# Nanobody mutations against a Bacteroidota glutaredoxin domain-containing protein

A lone tryptophan marked the site on the target, a glutaredoxin domain-containing protein from Bacteroidota. It lay on a helix among hydrophobic and charged side chains, with loops alongside.

Target sequence: MTKYIIRIALIFFVSISAFSQQKDIEFKIEDNDKTLSVICFNNSEVTQEVVLTLKEVKGLKGYSKPITKTLAPKSKINFIDLTYDYVYSYKLAYSKKPVITSEEKTKKLKEKNAHLLEDYTKINEGIVIFDDTECTRCSFATNFMMENNIDFKIVDISKNEENLKLMWKTIREKGLSLKVKTPVIMVNGEVSHSHNDLQQFLEGLK

Starting nanobody (VHH): EVQLVESGGGLVQAGGSLRLSCVASGIDIEDLAMAWYRQPPGNERDWVATIYDNKKHYADSVKGRFTVSRDNAKNTLYLQMNSLEPEDTATYYCWDYLLEIWGQGTLVTVSS

Predicted starting complex, target first:
């Protein structure tokens, strides 16, 4: 019985850093009779986002698309378990990038998603949050949506009084309670506020 | 009928203080969103401050000098204005977000 394991290492990414005796990202394959566990080690001092790609997969079940995971410094994680009956083959490729700082990540994500709504007729499409900078629940909601790659638009009510008027007009027109606990969130034109379990509500947006 | 009646305006020297009142009748202001606006002579109305729930928002030009508050027992909205400047000269209005009604206004004149 012949096993063919083809390793494609992105050595050039590892060698750009001051060349060390150990690669920042290492993969180990554990074969436990009909199960392959693909384990990734982050040997670096920084958090890494790693994308695993398997190519030319034969005889293995459980892989369908590239897998992305974030690894803390000096840690390991199981990326995927695969199964086989007899003979299998694959090529392993990966990419890595250091996780940018929380502050820098938030700035970039706000630039992607943080814009004033310029056309009021579009508040009825997708997810819109009326964001108040003094509202910790609003920050929780925006961070949740950004971290989960949920597309949304921001209406900034903290420094733009027309946006604050728009929020109140929307609440009034929908006949909702005027005792508002922020955030106020629209989902395809449906307005809600004062969520008893905000995290559960946000999980429903996925 | 719902009415908002402002008072407390007048002439004050720069650096001085005034407290404006807005008495509401026909509506209970507890838990409502309300605001102060001002209209400088010959200009449009500008937003000054908003209060709703426990949150207060201010225009940049008044932040740190003005404080919005309310007394639910008196059904009255207040604007405390400190360190007044000639640029604060305006007619001041209170506003209700529910019915979108204005009071009659109270004139504040700040002299140098």
């Amino acid at each position: 019985m012949t096993k063919y394991i083809i390793r494609i290492a992105l050595i050039f990414f590892v060698s750009i850093s001051a060349f060390s005796q150990q690669k920042d990202i290492e993969f180990k394959i554990e074969d436990n009779d009909k199960t392959l566990s693909v384990i990734c080690f982050n040997n670096s001092e920084v958090t890494q986002e790693v994308v695993l790609t398997l190519k030319e997969v034969k005889g293995l079940k459980g892989y369908s698309k590239p897998i992305t995971k974030t690894l803390a410094p000096k840690s390991k994680i199981n990326f995927i378990d695969l199964t086989y009956d007899y003979v299998y083959s694959y090529k392993l490729a990966y990419s890595k990038k250091p996780v940018i700082t929380s502050e820098e990540k938030t700035k970039k994500l706000k630039e992607k998603n943080a814009h004033l709504l310029e056309d009021y007729t579009k508040i009825n499409e997708g997810i819109v949050i009326f964001d108040d900078t003094e509202c910790t629940r609003c920050s929780f909601a925006t961070n949740f949506m950004m971290e989960n790659n949920i597309d949304f638009k921001i209406v900034d009510i903290s420094k733009n009084e027309e946006n604050l008027k728009l929020m109140w007009k929307t609440i009034r027109e929908k006949g909702l309670s005027l005792k508002v606990k922020t955030p106020v969130i629209m989902v395809n034109g449906e307005v809600s506020h004062s969520h008893n379990d905000l995290q559960q509500f946000l999980e429903g947006l996925k | 009928e719902v009415q908002l009646v402002e008072s407390g305006g007048g002439l004050v020297q720069a650096g001085g203080s005034l407290r404006l009142s807005c008495v509401a009748s026909g509506i209970d202001i507890e838990d409502l969103a309300m605001a102060w606006y001002r209209q400088p002579p010959g200009n449009e109305r500008d937003w000054v401050a908003t209060i709703y729930d426990n949150k207060k928002h201010y225009a940049d030009s008044v932040k740190g000098r003005f404080t919005v508050s309310r007394d639910n027992a008196k059904n009255t909205l207040y604007l405390q204005m400190n360190s007044l400047e000639p640029e604060d000269t305006a007619t001041y209005y209170c506003w209700d977000y529910l019915l979108e009604i204005w009071g009659q206004g109270t004139l504040v004149t700040v002299s140098s």

All structures and binding effects described here were computed, and however plausible, none was measured. Numbering runs sequentially along each chain and follows no antibody scheme. All mutations were in the binder, and each design was built on and compared with the running best.

## N54G+L98A

N54G+L98A probably left the binder holding the target more tightly. In CDR3, leucine had rested against target R172 and L178. Alanine kept L178, met target W168 and made a backbone hydrogen bond to R172. Position 54 in CDR2 had no lasting contact either way, but binder D53 gained a hydrogen bond to target T182, and binder K55 reached target E134. Both mutations were carried forward, their contributions unresolved.

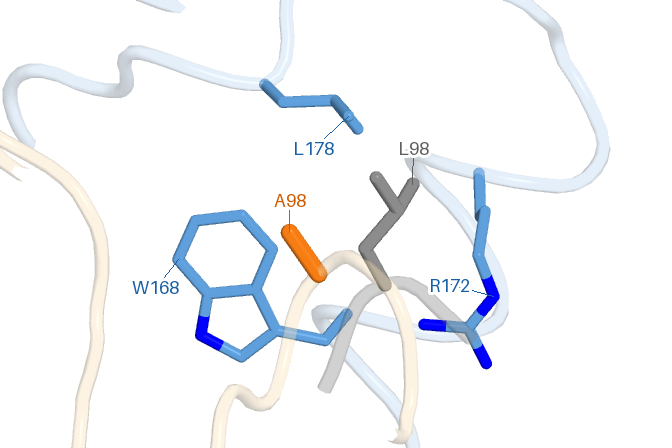
L98A with target W168, R172 and L178, showing the old side chain in gray, the new in orange and the target in blue. Here and below, any dashes link polar atoms that lie close in one sampled model; a bond that most other predictions lack is treated as absent in the text.

## A33F

A33F strengthened the predicted interaction and was kept. Alanine in CDR1 had touched only target W168, whereas phenylalanine also reached L164, M167 and V180. The ring probably filled a hydrophobic hollow between helix and loop, outweighing a lost contact between binder Y97 and target K165.

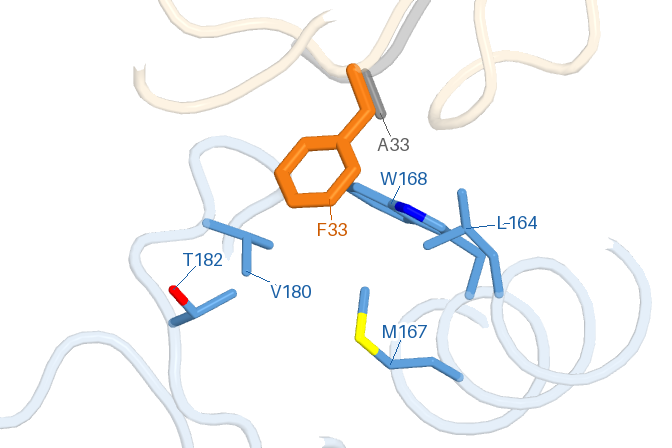
A33F with target L164, M167, W168, V180 and T182.

## Y97F

The Y97F variant about matched the predicted strength of the running best and was not adopted. Without its hydroxyl, this CDR3 residue lost its hydrogen bond and packing with target E161 and touched K165 instead. Contacts with target L164 and W168 and a backbone hydrogen bond to R172 survived, suggesting that the ring mattered more than the hydroxyl.

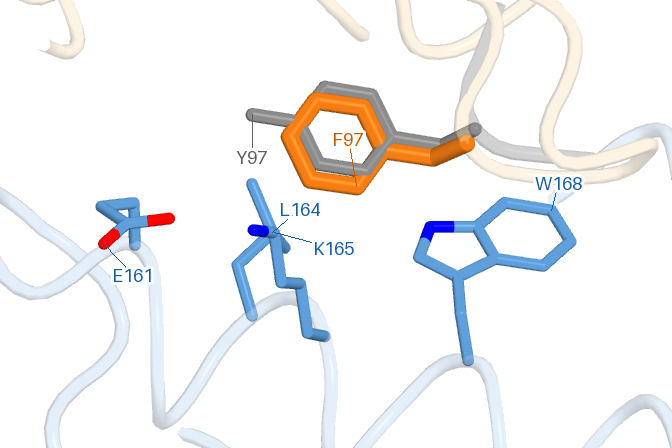
Y97F with target E161, L164, K165 and W168.

## A98S

A98S was a probable wash, so alanine stayed. Serine lay against target W168 and L178 just as alanine had. Its small hydroxyl apparently fitted but found no new partner.

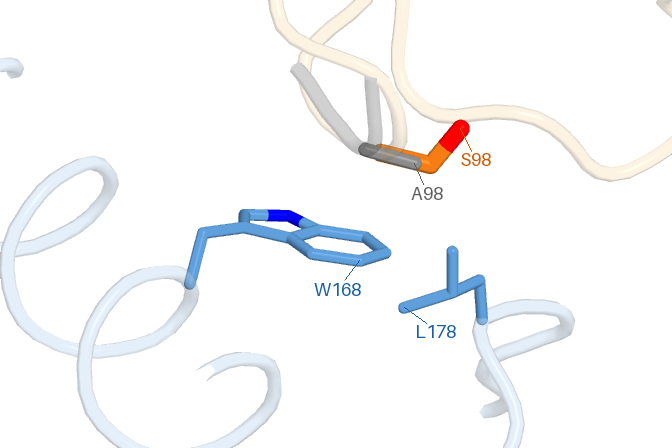
A98S with target W168 and L178.

## A98Y

A98Y gave a worse predicted binder and was dropped. Tyrosine still touched target W168 and L178, so the contacts alone did not explain the loss. Its bulk may have been awkward where alanine and serine fitted.

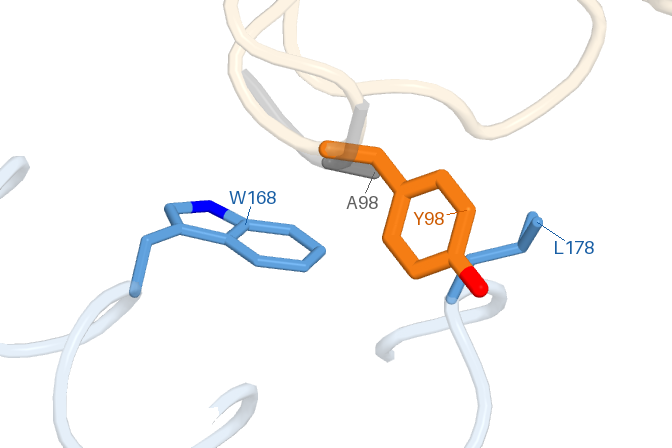
A98Y with target W168 and L178.

## Y97N

The computed verdict on Y97N was a large loss, and tyrosine stayed. It had engaged target E161, L164, W168 and R172, whereas the asparagine variant could not be placed reliably. A short polar amide probably could not replace a ring against the helix.

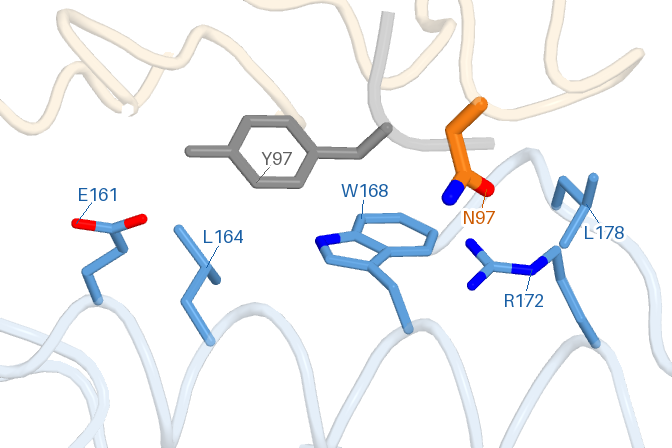
Y97N with target E161, L164, W168, R172 and L178.

## Y97K

Y97K probably left the binder holding the target far less tightly and was discarded. No dependable arrangement of the complex emerged. Lysine has length but no flat face, and its charge presumably suited target L164 and W168 poorly.

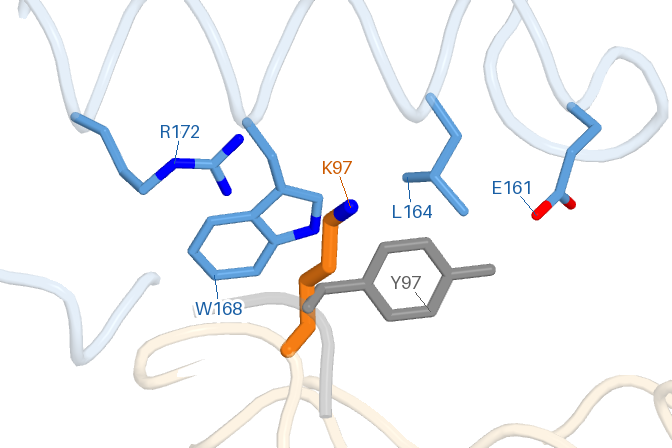
Y97K with target E161, L164, W168 and R172.

## F33Y+Y97R

F33Y+Y97R greatly weakened the predicted interaction, and neither mutation was kept. Both original rings had lain against target L164 and W168, and the variant's position was too uncertain to assign contacts. The loss was consistent with other removals of the ring at binder position 97, but the effect of F33Y could not be separated.

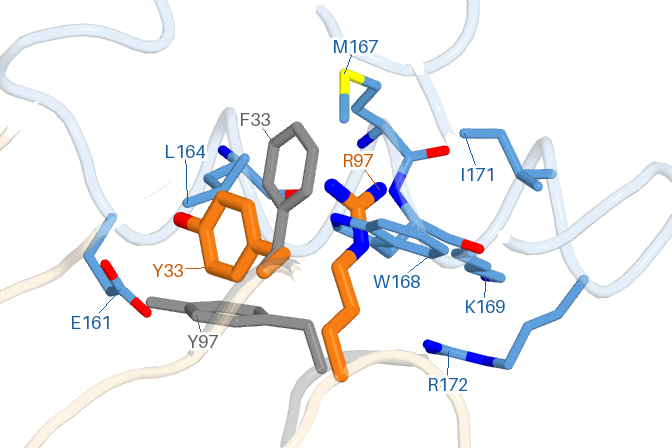
F33Y+Y97R laid onto the earlier design's pose, with target E161, L164, M167, W168 and R172.

## D28I

The D28I variant roughly kept the predicted strength of the running best and was not adopted. Aspartate in CDR1 had only grazed target K179, and isoleucine found no stable partner, suggesting a peripheral position. Binder D53 lost its hydrogen bond to target T182 without evident cost.

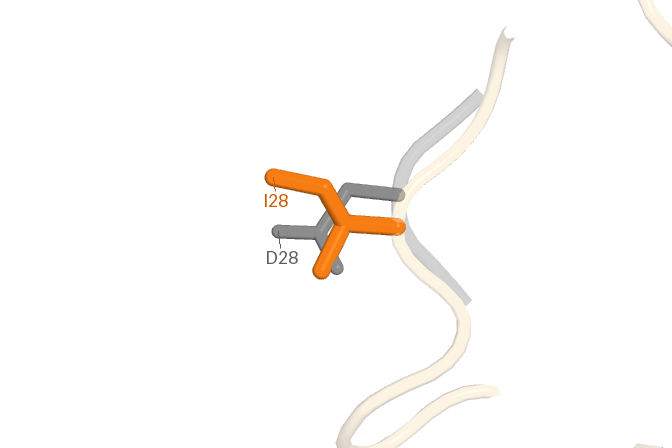
D28I, with no target residue near enough to draw.

## E30D

E30D probably made no difference to binding, so glutamate stayed. A glancing contact between this CDR1 residue and target K179 became a backbone hydrogen bond. The charge was unchanged, and the new bond brought no apparent benefit.

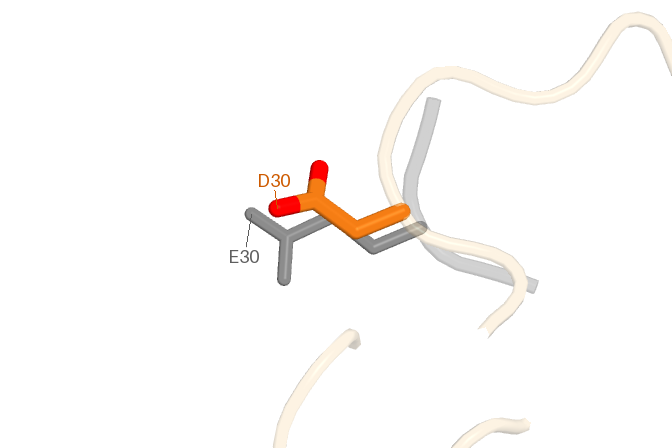
E30D, with no target residue near enough to draw.

## D53E

D53E gave a better predicted binder and became the running best. Aspartate in CDR2 had hydrogen-bonded to target T182. Glutamate kept that bond, added one to the T182 backbone and nestled against the residue. Its extra methylene probably let the carboxylate reach this loop more comfortably.

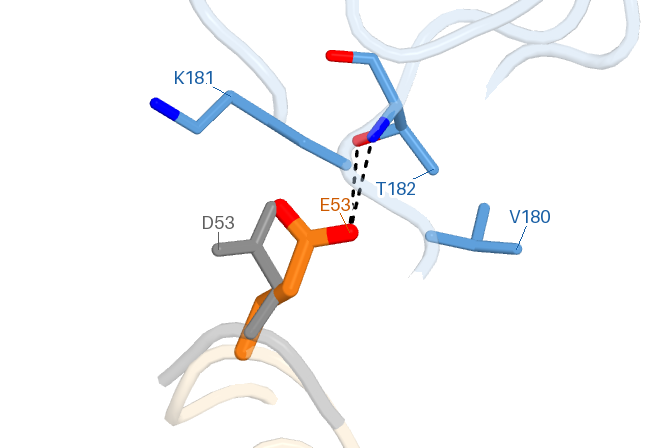
D53E with target V180, K181 and T182.

## F33I

For F33I the computed verdict was a large loss, and phenylalanine stayed. Its ring had spanned target L164, M167, W168 and V180, while the isoleucine variant yielded no trustworthy complex. Because the smaller alanine had been accommodated, isoleucine's branching near the backbone may have mattered as well as the missing ring.

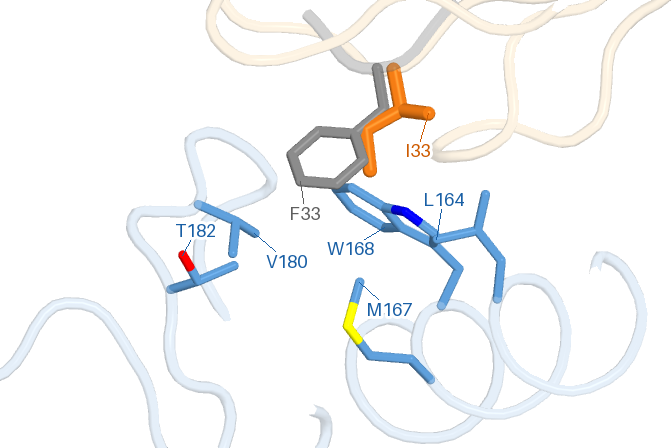
F33I with target L164, M167, W168, V180 and T182.

## A98L

A98L probably loosened the binder's hold and was rejected. The restored leucine touched target W168 and L178 as alanine had, and binder E53 gained contact with target K181, so no lost contact explained the result. With binder G54 still present, this reversal suggested that the small side chain at 98 helped in its own right.

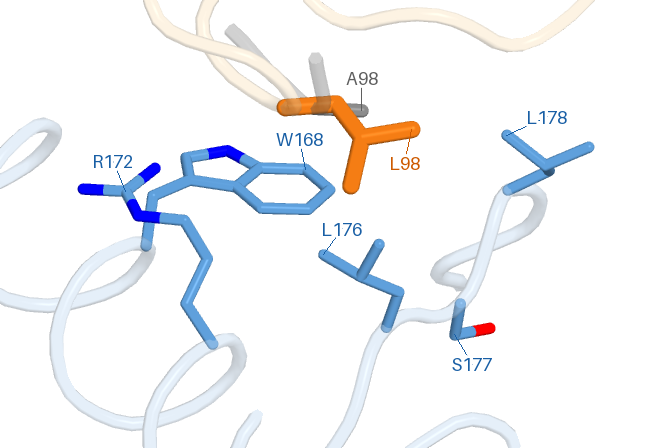
A98L with target W168, R172, L176, S177 and L178.

## L32R

L32R strengthened the predicted interaction and was carried forward. Neither residue at this CDR1 position touched the target consistently, and binder framework residue W47 lost a hydrogen bond to target E161. The contacts did not account for the gain.

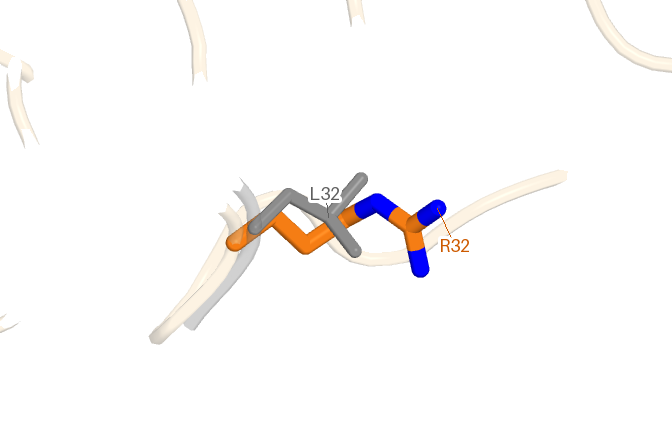
L32R, with no target residue near enough to draw.

## Y52R

The Y52R variant lost much predicted strength against the running best and was dropped. Tyrosine in CDR2 had leaned on and hydrogen-bonded to target D132. Arginine formed a salt bridge there and a hydrogen bond to the target I157 backbone, while binder Y37 gained one to target K165. However, binder H57 lost its bond to target D132 and its packing with S158, and binder K55 lost target C135. Disturbing these neighbours probably cost more than the new bonds returned.

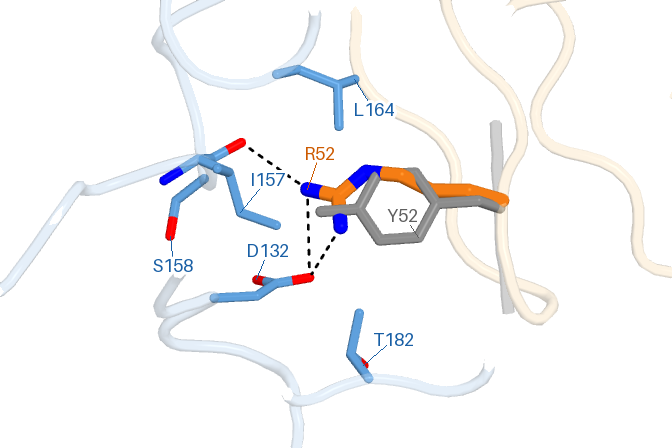
Y52R with target D132, I157, S158, L164 and T182.

## L32R+A33F+D53E+N54G+L98A

The best design overall carried L32R+A33F+D53E+N54G+L98A. It was predicted to bind far better than the starting nanobody, with moderate confidence in the modelled interface.

Final sequence: EVQLVESGGGLVQAGGSLRLSCVASGIDIEDRFMAWYRQPPGNERDWVATIYEGKKHYADSVKGRFTVSRDNAKNTLYLQMNSLEPEDTATYYCWDYALEIWGQGTLVTVSS

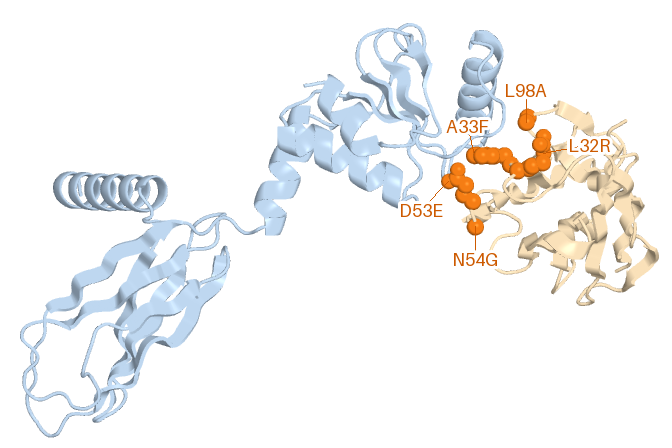
The final complex, with the target pale blue, the binder pale orange and side chains that differ from the start as orange spheres.

## What the target wanted from a binder

The predictions favored aromatic rings against target L164 and W168: phenylalanine at binder position 33 and tyrosine or phenylalanine at 97. Beside them, position 98 did best with a small residue, alanine or serine, against target W168 and L178.

Around this core they favored polar contacts, with binder E53 reaching target T182 and binder Y52 and H57 sharing target D132. Binder Y37 and W47 met target E161, and binder E100 formed a salt bridge with target R172, though these were never varied. Binder R32 helped for unclear reasons, and G54 was never tested alone.

The predictions argued against isoleucine at binder position 33, nonaromatic polar or positive residues at 97, bulky residues at 98, and arginine at 52, even though it offered a salt bridge.